Scientist: The target is the transcription antitermination protein NusB from Burkholderiales, with this sequence: MSENDPKTPAAAPAPGKPAGKGGAKGSKPQPKSSRRRSREAALQGLYEWLLSGADVGVVDAHMREQEGFDKADAAHFDALLHGCIAEAADIDAVLARHVDRRTTDLSPIEHGVLMIGAYELKHCIDIPYKVAINEAVELAKSFGGTDGHKYVNGVLDKAALDLRPVEVAAFRAQRR

The starting minibinder is: GIIDEILSLANFDEEDREEIRRKLEKKPESELEDLLELNEALAEALKEAEDEKTRENIKRMLKSNVIYFLEYPYLSPSSQ

Structure prediction before any mutation:
């Protein structure tokens, strides 16, 4: 199955807001969190990996050399990049139940964002499931196409039923 | 009151409890009620859980919900 969408690396030229700069710069600083930076670095690494199949160690080293990585949470970046690649088949199996196409037909950005979100839902229990979904949506807004974030939200909301059933039930009971 | 109930459901170290209490005291009561209601539902699930891994995960969720409530001022239960 070949690429289904001709995507250039959307991170560099994309209309994705450099959201760290979108606010009123200078008068009310809005620093991007180290965890959000780690997710962005992991996404860029997963994008490279999805396109090239390069060894994870090579991708890891490349991401750590990028300007601004010193502001990221290195441990969380490590968990996301290496975990998503090591568990790619299992993560894709969960995603496949909720996407409208093969995971190999997703754009690399959408695929990488969904992998990070699913990984956090599955493994990062200290991150509330709504936060994990929100952060994946923010990644899609920053790096994806115009409506990719809505797609990401819908898929991960369904995947959360599989990956966090107790937490989802508790949250639904609170809301009604 | 509400803050005492939130703290009793989440098992923070004693050193951290007073700092967390001070931060919770700055939050609107309606948001504290939402947080408490969520953690009460998890506490009920904890009573029903049969395996230790599920119990451990729920205990972590009770704590993380408080931490993220304090650290994510724009966090909303609504989705897009």
């Amino acid at each position: 199955m070949s690429e289904n969408d001709p995507k250039t690396p959307a991170a560099a030229p994309a209309p994705g807001k450099p959201a760290g700069k979108g606010g009123a710069k200078g008068s009310k600083p809005q620093p991007k969190s180290s965890r959000r930076r780690s997710r962005e670095a992991a996404l860029q690494g997963l994008y490279e990996w999805l396109l090239s199949g390069a060894d994870v160690g090579v991708v890891d080293a490349h991401m750590r050399e990028q300007e601004g990585f010193d502001k990221a949470d290195a441990a969380h970046f490590d968990a996301l990049l290496h975990g998503c690649i090591a568990e790619a088949a299992d993560i894709d199996a969960v995603l496949a139940r909720h996407v409208d196409r093969r995971t190999t037909d997703l754009s690399p950005i959408e695929h990488g964002v969904l992998m990070i979100g699913a990984y956090e839902l599955k493994h990062c229990i200290d991150i509330p499931y709504k936060v994990a979904i929100n952060e994946a949506v923010e990644l899609a807004k920053s790096f994806g196409g115009t409506d990719g974030h809505k797609y990401v939200n819908g898929v991960l909301d369904k995947a959360a039923l599989d990956l966090r059933p107790v937490e989802v039930a508790a949250f639904r009971a609170q809301r009604r | 009151g509400i803050i005492d109930e939130i703290l009793s459901l989440a098992n923070f170290d004693e050193e951290d409890r007073e700092e967390i209490r001070r931060k919770l005291e700055k939050k609107p009561e309606s948001e504290l009620e939402d947080l408490l209601e969520l953690n009460e539902a998890l506490a009920e699930a904890l009573k029903e859980a049969e395996d230790e891994k599920t119990r451990e995960n729920i205990k972590r969720m009770l704590k993380s919900n408080v931490i993220y409530f304090l650290e994510y001022p724009y966090l909303s239960p609504s989705s897009q």

The structures and binding effects here are all model predictions, so experiments might show something different.

In the first trial, what do Tyr68Leu and Leu75Trp do to the binder?

Colleague: Predicted binding is much weaker, so the starting design remains the parent. Tyr68, on binder helix 4, lies against target Ile127, Pro128 and Val131, and Leu75, in the following loop, also meets Val131. The variant has no reliable placement. Leucine may cover this nonpolar patch less well than a ring, or tryptophan may crowd it.

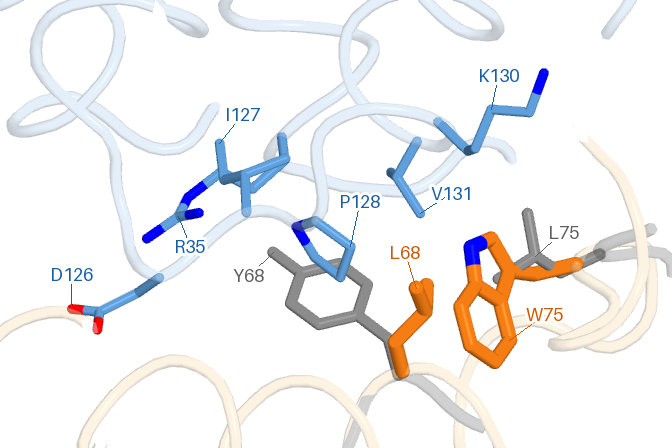
Tyr68Leu and Leu75Trp, laid onto the parent's pose near target Ile127, Pro128 and Val131, with old side chains gray, new ones orange and target residues blue. Here and below, any dashes link polar atoms that lie close in one sampled model; the text counts only contacts that most of the models share.

Scientist: What about Glu37Ala, Tyr68Ser, Tyr74His and Leu75Ala?

Colleague: That variant underperforms badly in silico and is dropped. In the parent, Glu37 on helix 3 only grazes target Gln174, as loop residue Tyr74 does target Asn134. Shrinking Tyr68 and Leu75 removes much of the nonpolar surface facing target Val131, which could be why no convincing complex emerges.

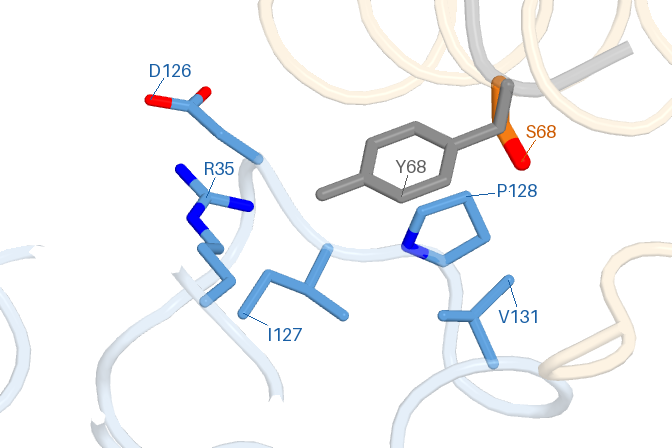
Tyr68Ser beside target Ile127, Pro128 and Val131.

Scientist: And Leu38Tyr with Ile58Trp?

Colleague: The modelled interaction gets much weaker, and the parent stays. Leu38 on helix 3 rests against target Ala170, Phe171 and Gln174, while Ile58 on helix 4 meets target Val166. Either aromatic replacement may be too bulky for this target helix, but the variant's position is too uncertain to show that.

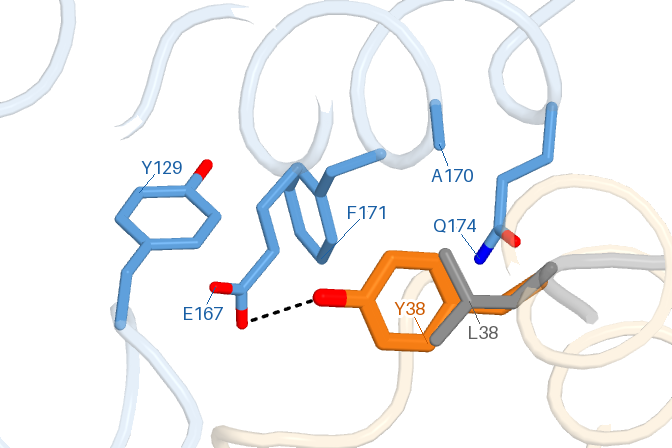
Leu38Tyr beside target Ala170, Phe171 and Gln174.

Scientist: How does the trial with Glu19Tyr, Asp34Arg, Ser64Ala and Glu71Asp go?

Colleague: Predicted binding is stronger, and this becomes the parent. Ser64 on helix 4 touched target Asp126. With the binder slightly repositioned or reoriented, Ala64 touches target Pro128 too, and a methyl group plausibly suits the proline ring better than a hydroxyl. Arg34 on helix 3 keeps the backbone hydrogen bond to target Gln174. Positions 19 and 71 have no consistent target contact before or after. No single mutation can take the credit.

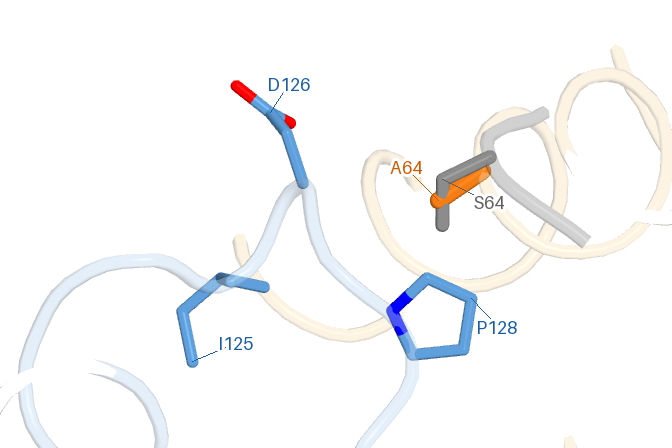
Ser64Ala beside target Ile125, Asp126 and Pro128.

Scientist: What happens with Glu33Ala and Ala64Met?

Colleague: They make the modelled interaction far weaker, so neither is kept. Position 33 on helix 3 has no lasting target contact either way. Met64 still touches target Asp126 but loses Pro128, the binder shifts, and its Pro77 leaves target Lys130. The longer side chain may keep helix 4 from sitting close.

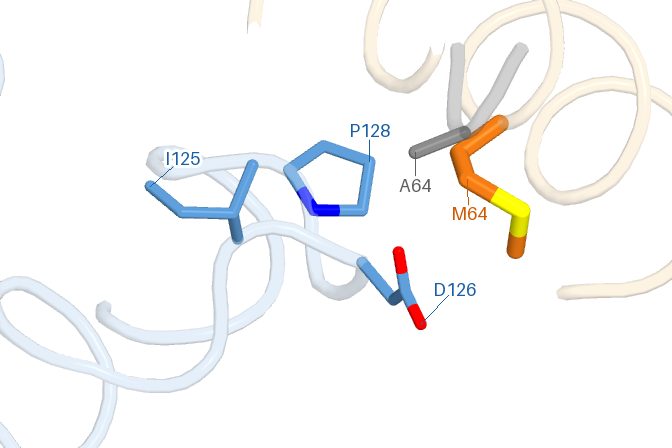
Ala64Met beside target Ile125, Asp126 and Pro128.

Scientist: Suppose Ala64Met is paired with Pro77Ser instead?

Colleague: This pair underperforms the parent by a wide margin in silico. Met64 again loses target Pro128, and Ser77 in the loop gives up the proline's contact with target Lys130. In the altered pose, binder Tyr72 gains contact with target Glu135 and binder Tyr74 with target Asn134, apparently without compensating. Methionine is common to both trials and so the likelier cause, though it never appears alone.

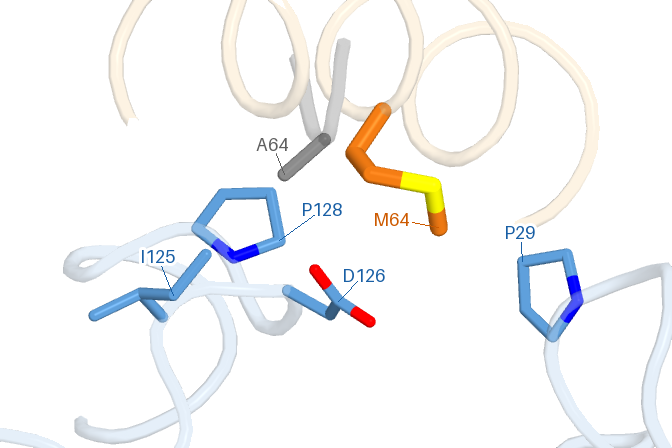
Ala64Met with target Pro29, Ile125, Asp126 and Pro128.

Scientist: What comes of Leu42Asn, Arg60Met, Tyr68Ser and Tyr74His?

Colleague: Much weaker predicted binding, with no change of parent. Leu42 on helix 3 covers target Val166 and Ala170, a nonpolar surface that probably suits asparagine poorly. Arg60 on helix 4 lies along target Ile125 and forms a salt bridge with target Asp126, which methionine cannot do. The Tyr68 ring goes too, while Tyr74 only skims target Phe171. Without a dependable pose, these effects can't be separated.

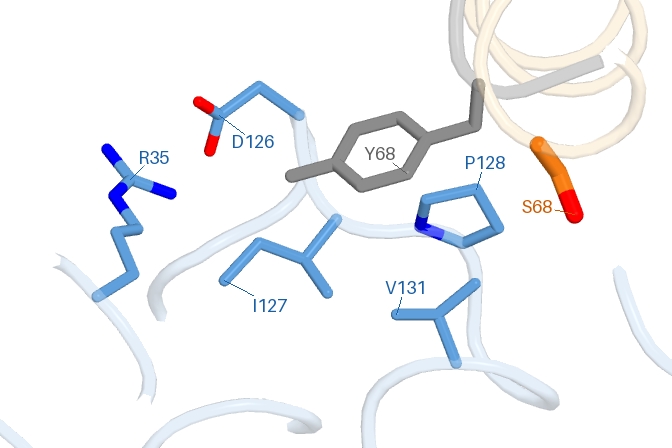
Tyr68Ser with target Asp126, Ile127, Pro128 and Val131.

Scientist: How about Glu37Gly and Ala45Gln, both on helix 3?

Colleague: Predicted binding is weaker, so both are left behind. Gln45 makes fuller contact with target Val166 than alanine did, but Gly37 retains little of the glutamate's contact with target Gln174. The binder moves, losing the backbone hydrogen bond from its Arg34 to Gln174 and the contact of its Pro77 with target Lys130. Glycine also tends to loosen helices, which may contribute.

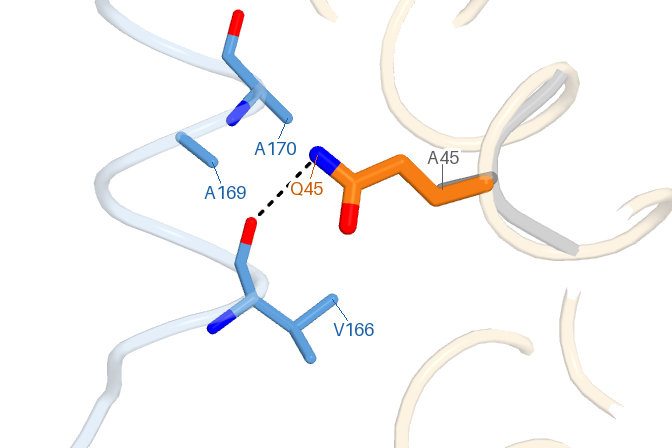
Ala45Gln near target Val166, Ala169 and Ala170, with the parent laid onto the variant's pose.

Scientist: What do Leu42Met and Tyr68Met give?

Colleague: A far weaker modelled interaction, and the parent stands. Both sites remain hydrophobic, yet the variant finds no well-defined position. Perhaps flexible methionine can't reproduce the fit of leucine against target Val166 and Ala170, or of the flat ring against target Ile127, Pro128 and Val131.

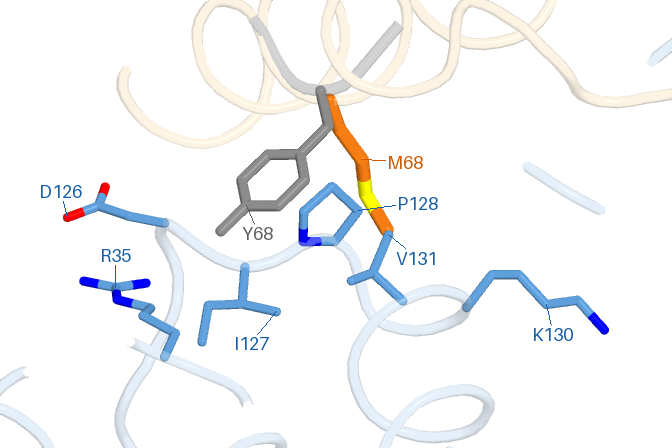
Tyr68Met, laid onto the parent's pose near target Ile127, Pro128 and Val131.

Scientist: And the trial combining Glu37Asp, Arg60Phe, Met61Ala and Tyr72Glu?

Colleague: It underperforms heavily in silico and is discarded. No trustworthy complex is predicted, so the reasons are inferences. Phe60 can't form the salt bridge to target Asp126, and Ala61 on helix 4 lacks methionine's reach to target Ile125 and Glu167. Loop residue Tyr72 touches target Val131 and hydrogen bonds to target Glu135, which glutamate would tend to repel. Asp37 also shortens the side chain meeting target Gln174.

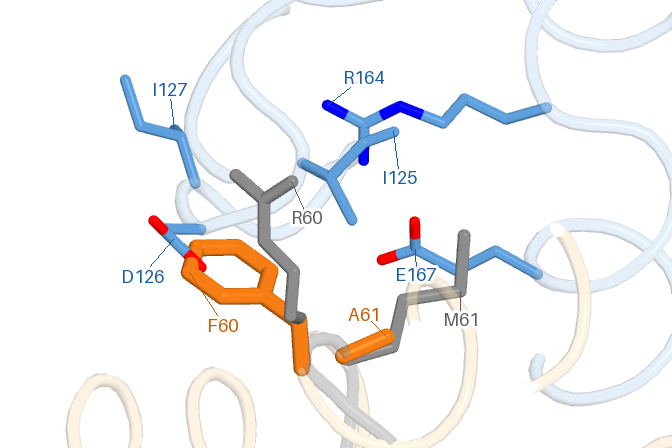
Arg60Phe and Met61Ala, laid onto the parent's pose near target Ile125, Asp126 and Glu167.

Scientist: What is the effect of Arg60Glu, Ala64Val, Asn65Leu and Pro77Glu?

Colleague: Predicted binding becomes much weaker, and none is carried forward. The variant can't be placed with confidence. Glu60 would put negative charge beside target Asp126, and branched Val64 may crowd Asp126 and Pro128. The parent's Asn65, on helix 4, only brushes target Pro128 and Glu167, and its Pro77 touches target Lys130, so those mutations are harder to judge.

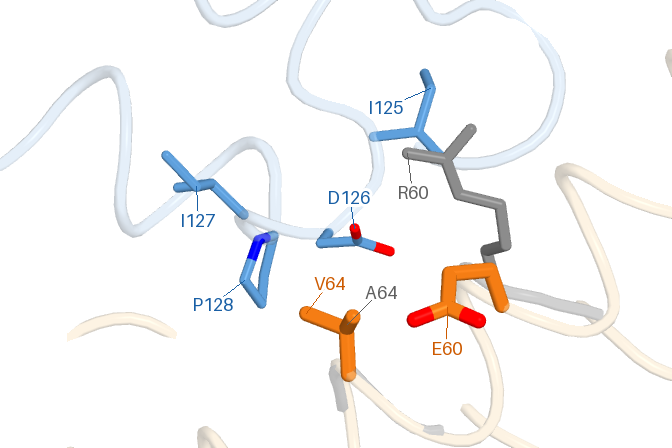
Ala64Val and Arg60Glu, laid onto the parent's pose near target Ile125, Asp126 and Pro128.

Scientist: What about Leu38Met with Asn39Phe?

Colleague: The modelled interaction gets stronger, making this the new parent. Met38 keeps the leucine's contacts with target Ala170 and Phe171 and adds Gln174, perhaps because an unbranched chain reaches further. Its neighbour on helix 3 has no regular target contact as asparagine or phenylalanine, though an indirect effect is possible.

The pose also adjusts. Binder Asn65 now rests on target Pro128 and hydrogen bonds to target Glu167, and binder Tyr74 meets target Lys130. Meanwhile binder Tyr68 loses target Ile127, and binder Pro77 loses Lys130.

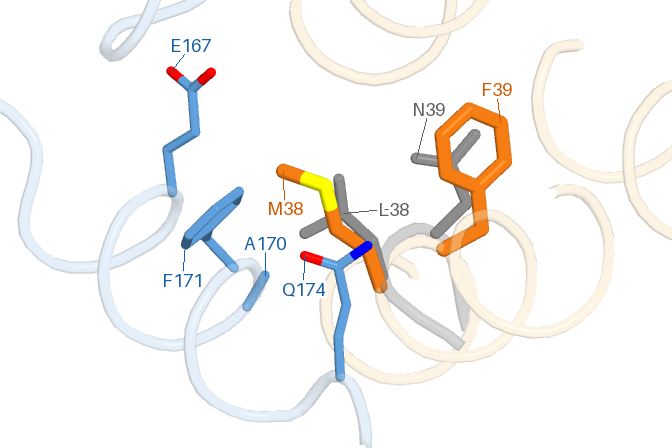
Leu38Met and Asn39Phe near target Ala170, Phe171 and Gln174, with the earlier binder laid onto the variant's pose.

Scientist: How do Ala41Leu and Ala64Leu fare?

Colleague: They underperform severely in silico, leaving the parent in place. Ala41 on helix 3 sits against target Ala170, and Ala64 against target Asp126 and Pro128. The variant yields no credible pose. Alanine contacts imply closely spaced backbones, so leucine may not fit, which would agree with methionine and valine at position 64.

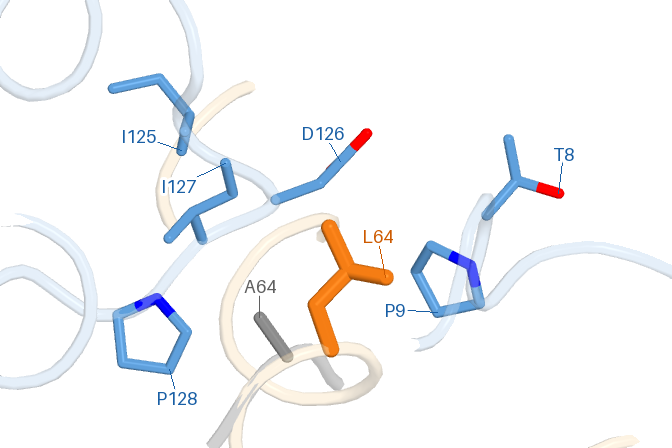
Ala64Leu, laid onto the parent's pose near target Ile125, Asp126 and Pro128.

Scientist: And Asn65Leu with Tyr68Phe?

Colleague: Predicted binding is far weaker, with the binder's placement unresolved, so the parent is retained. Leu65 can't make the asparagine's hydrogen bond to target Glu167. Phe68 keeps a ring for target Pro128 and Val131 but lacks the hydroxyl. The lost hydrogen bond is the more visible explanation, though either mutation could be responsible.

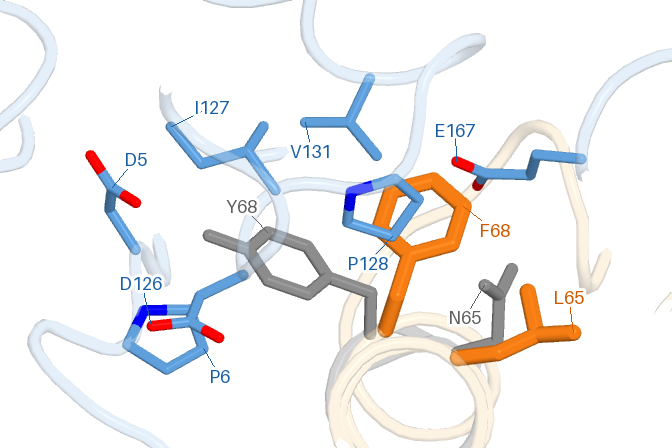
Tyr68Phe and Asn65Leu, laid onto the parent's pose near target Pro128, Val131 and Glu167.

Scientist: What follows from Arg34Glu, Ala45Ser, Tyr68Met and Leu75Phe?

Colleague: The modelled interaction weakens sharply, and the set is dropped. Arg34 lies near target Arg176, so glutamate might relieve repulsion, and the backbone bond to target Gln174 shouldn't require arginine. Ala45 hardly reaches target Val166. I suspect the mutations at 68 and 75 more, since both residues face target Val131, but there is no reliable pose to check.

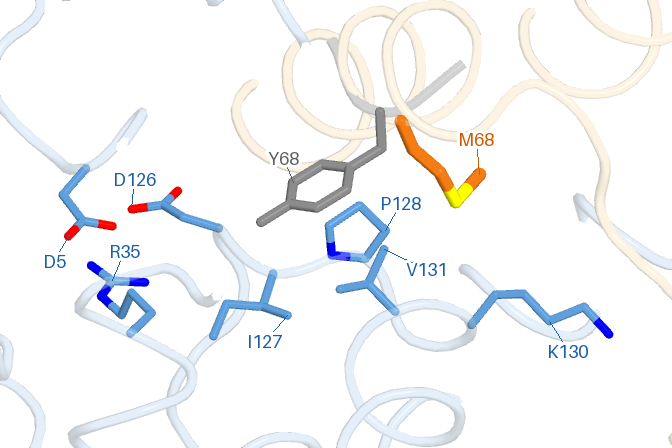
Tyr68Met beside target Pro128, Lys130 and Val131.

Scientist: What do Asn57Asp and Tyr74Ala do?

Colleague: This variant outperforms the parent in silico, and both mutations are kept. Asp57 on helix 4 touches target Ile125 just as asparagine did. Tyr74 hydrogen bonded to target Lys130 and lay against it and target Asn134, whereas Ala74 only just reaches Asn134. The contacts don't explain the gain, but they suggest this tyrosine is dispensable.

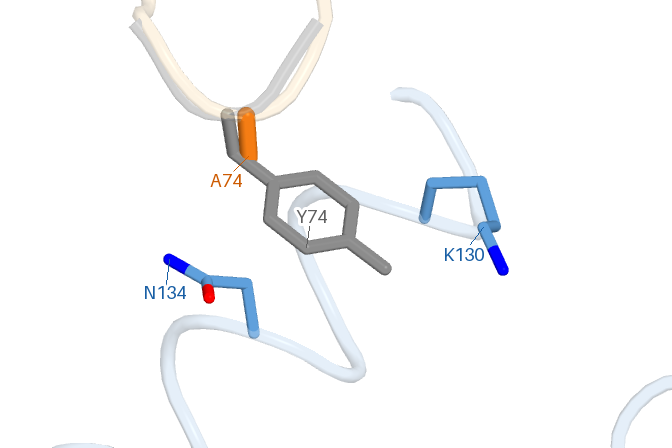
Tyr74Ala beside target Lys130 and Asn134.

Scientist: Which design is best overall?

Colleague: That one, with much stronger predicted binding than the start and a confidently modelled interface. It carries Glu19Tyr, Asp34Arg, Leu38Met, Asn39Phe, Asn57Asp, Ser64Ala, Glu71Asp and Tyr74Ala.

Its sequence is: GIIDEILSLANFDEEDREYIRRKLEKKPESELERLLEMFEALAEALKEAEDEKTREDIKRMLKANVIYFLDYPALSPSSQ

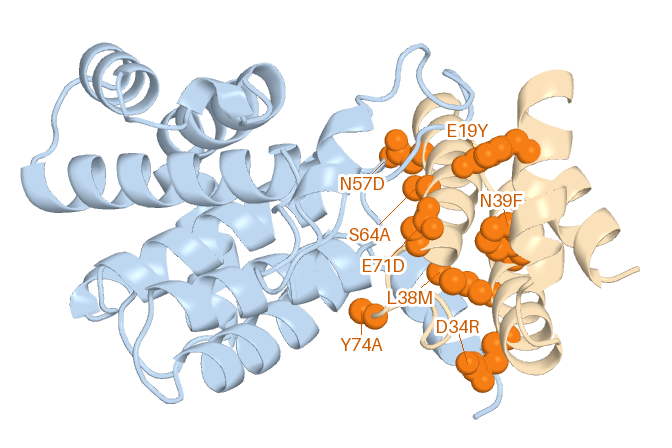
The whole final complex, with the target pale blue, the binder pale orange and side chains that differ from the start as orange spheres.

Scientist: So what does this target want from a binder?

Colleague: On helix 3, the predictions favor methionine at 38, alanine at 41 and leucine at 42 around target Ala170, with Glu37 and the backbone of residue 34 engaging target Gln174. On helix 4, they favor Ile58 against target Val166, Met61 against target Ile125, a positive Arg60 for target Asp126, a small Ala64 beside target Pro128 and a polar Asn65 for target Glu167. Binder Tyr68, Tyr72 and Leu75 cover target Val131, with Tyr72 also hydrogen bonding to target Asn134 and Glu135.

They argue against extra bulk at 41 and 64, large aromatics at 38 and 58, losing the charge at 60 or the amide at 65, and replacing Tyr68. Since every trial combines mutations, each preference is an inference, best supported for keeping position 64 small and position 68 a tyrosine.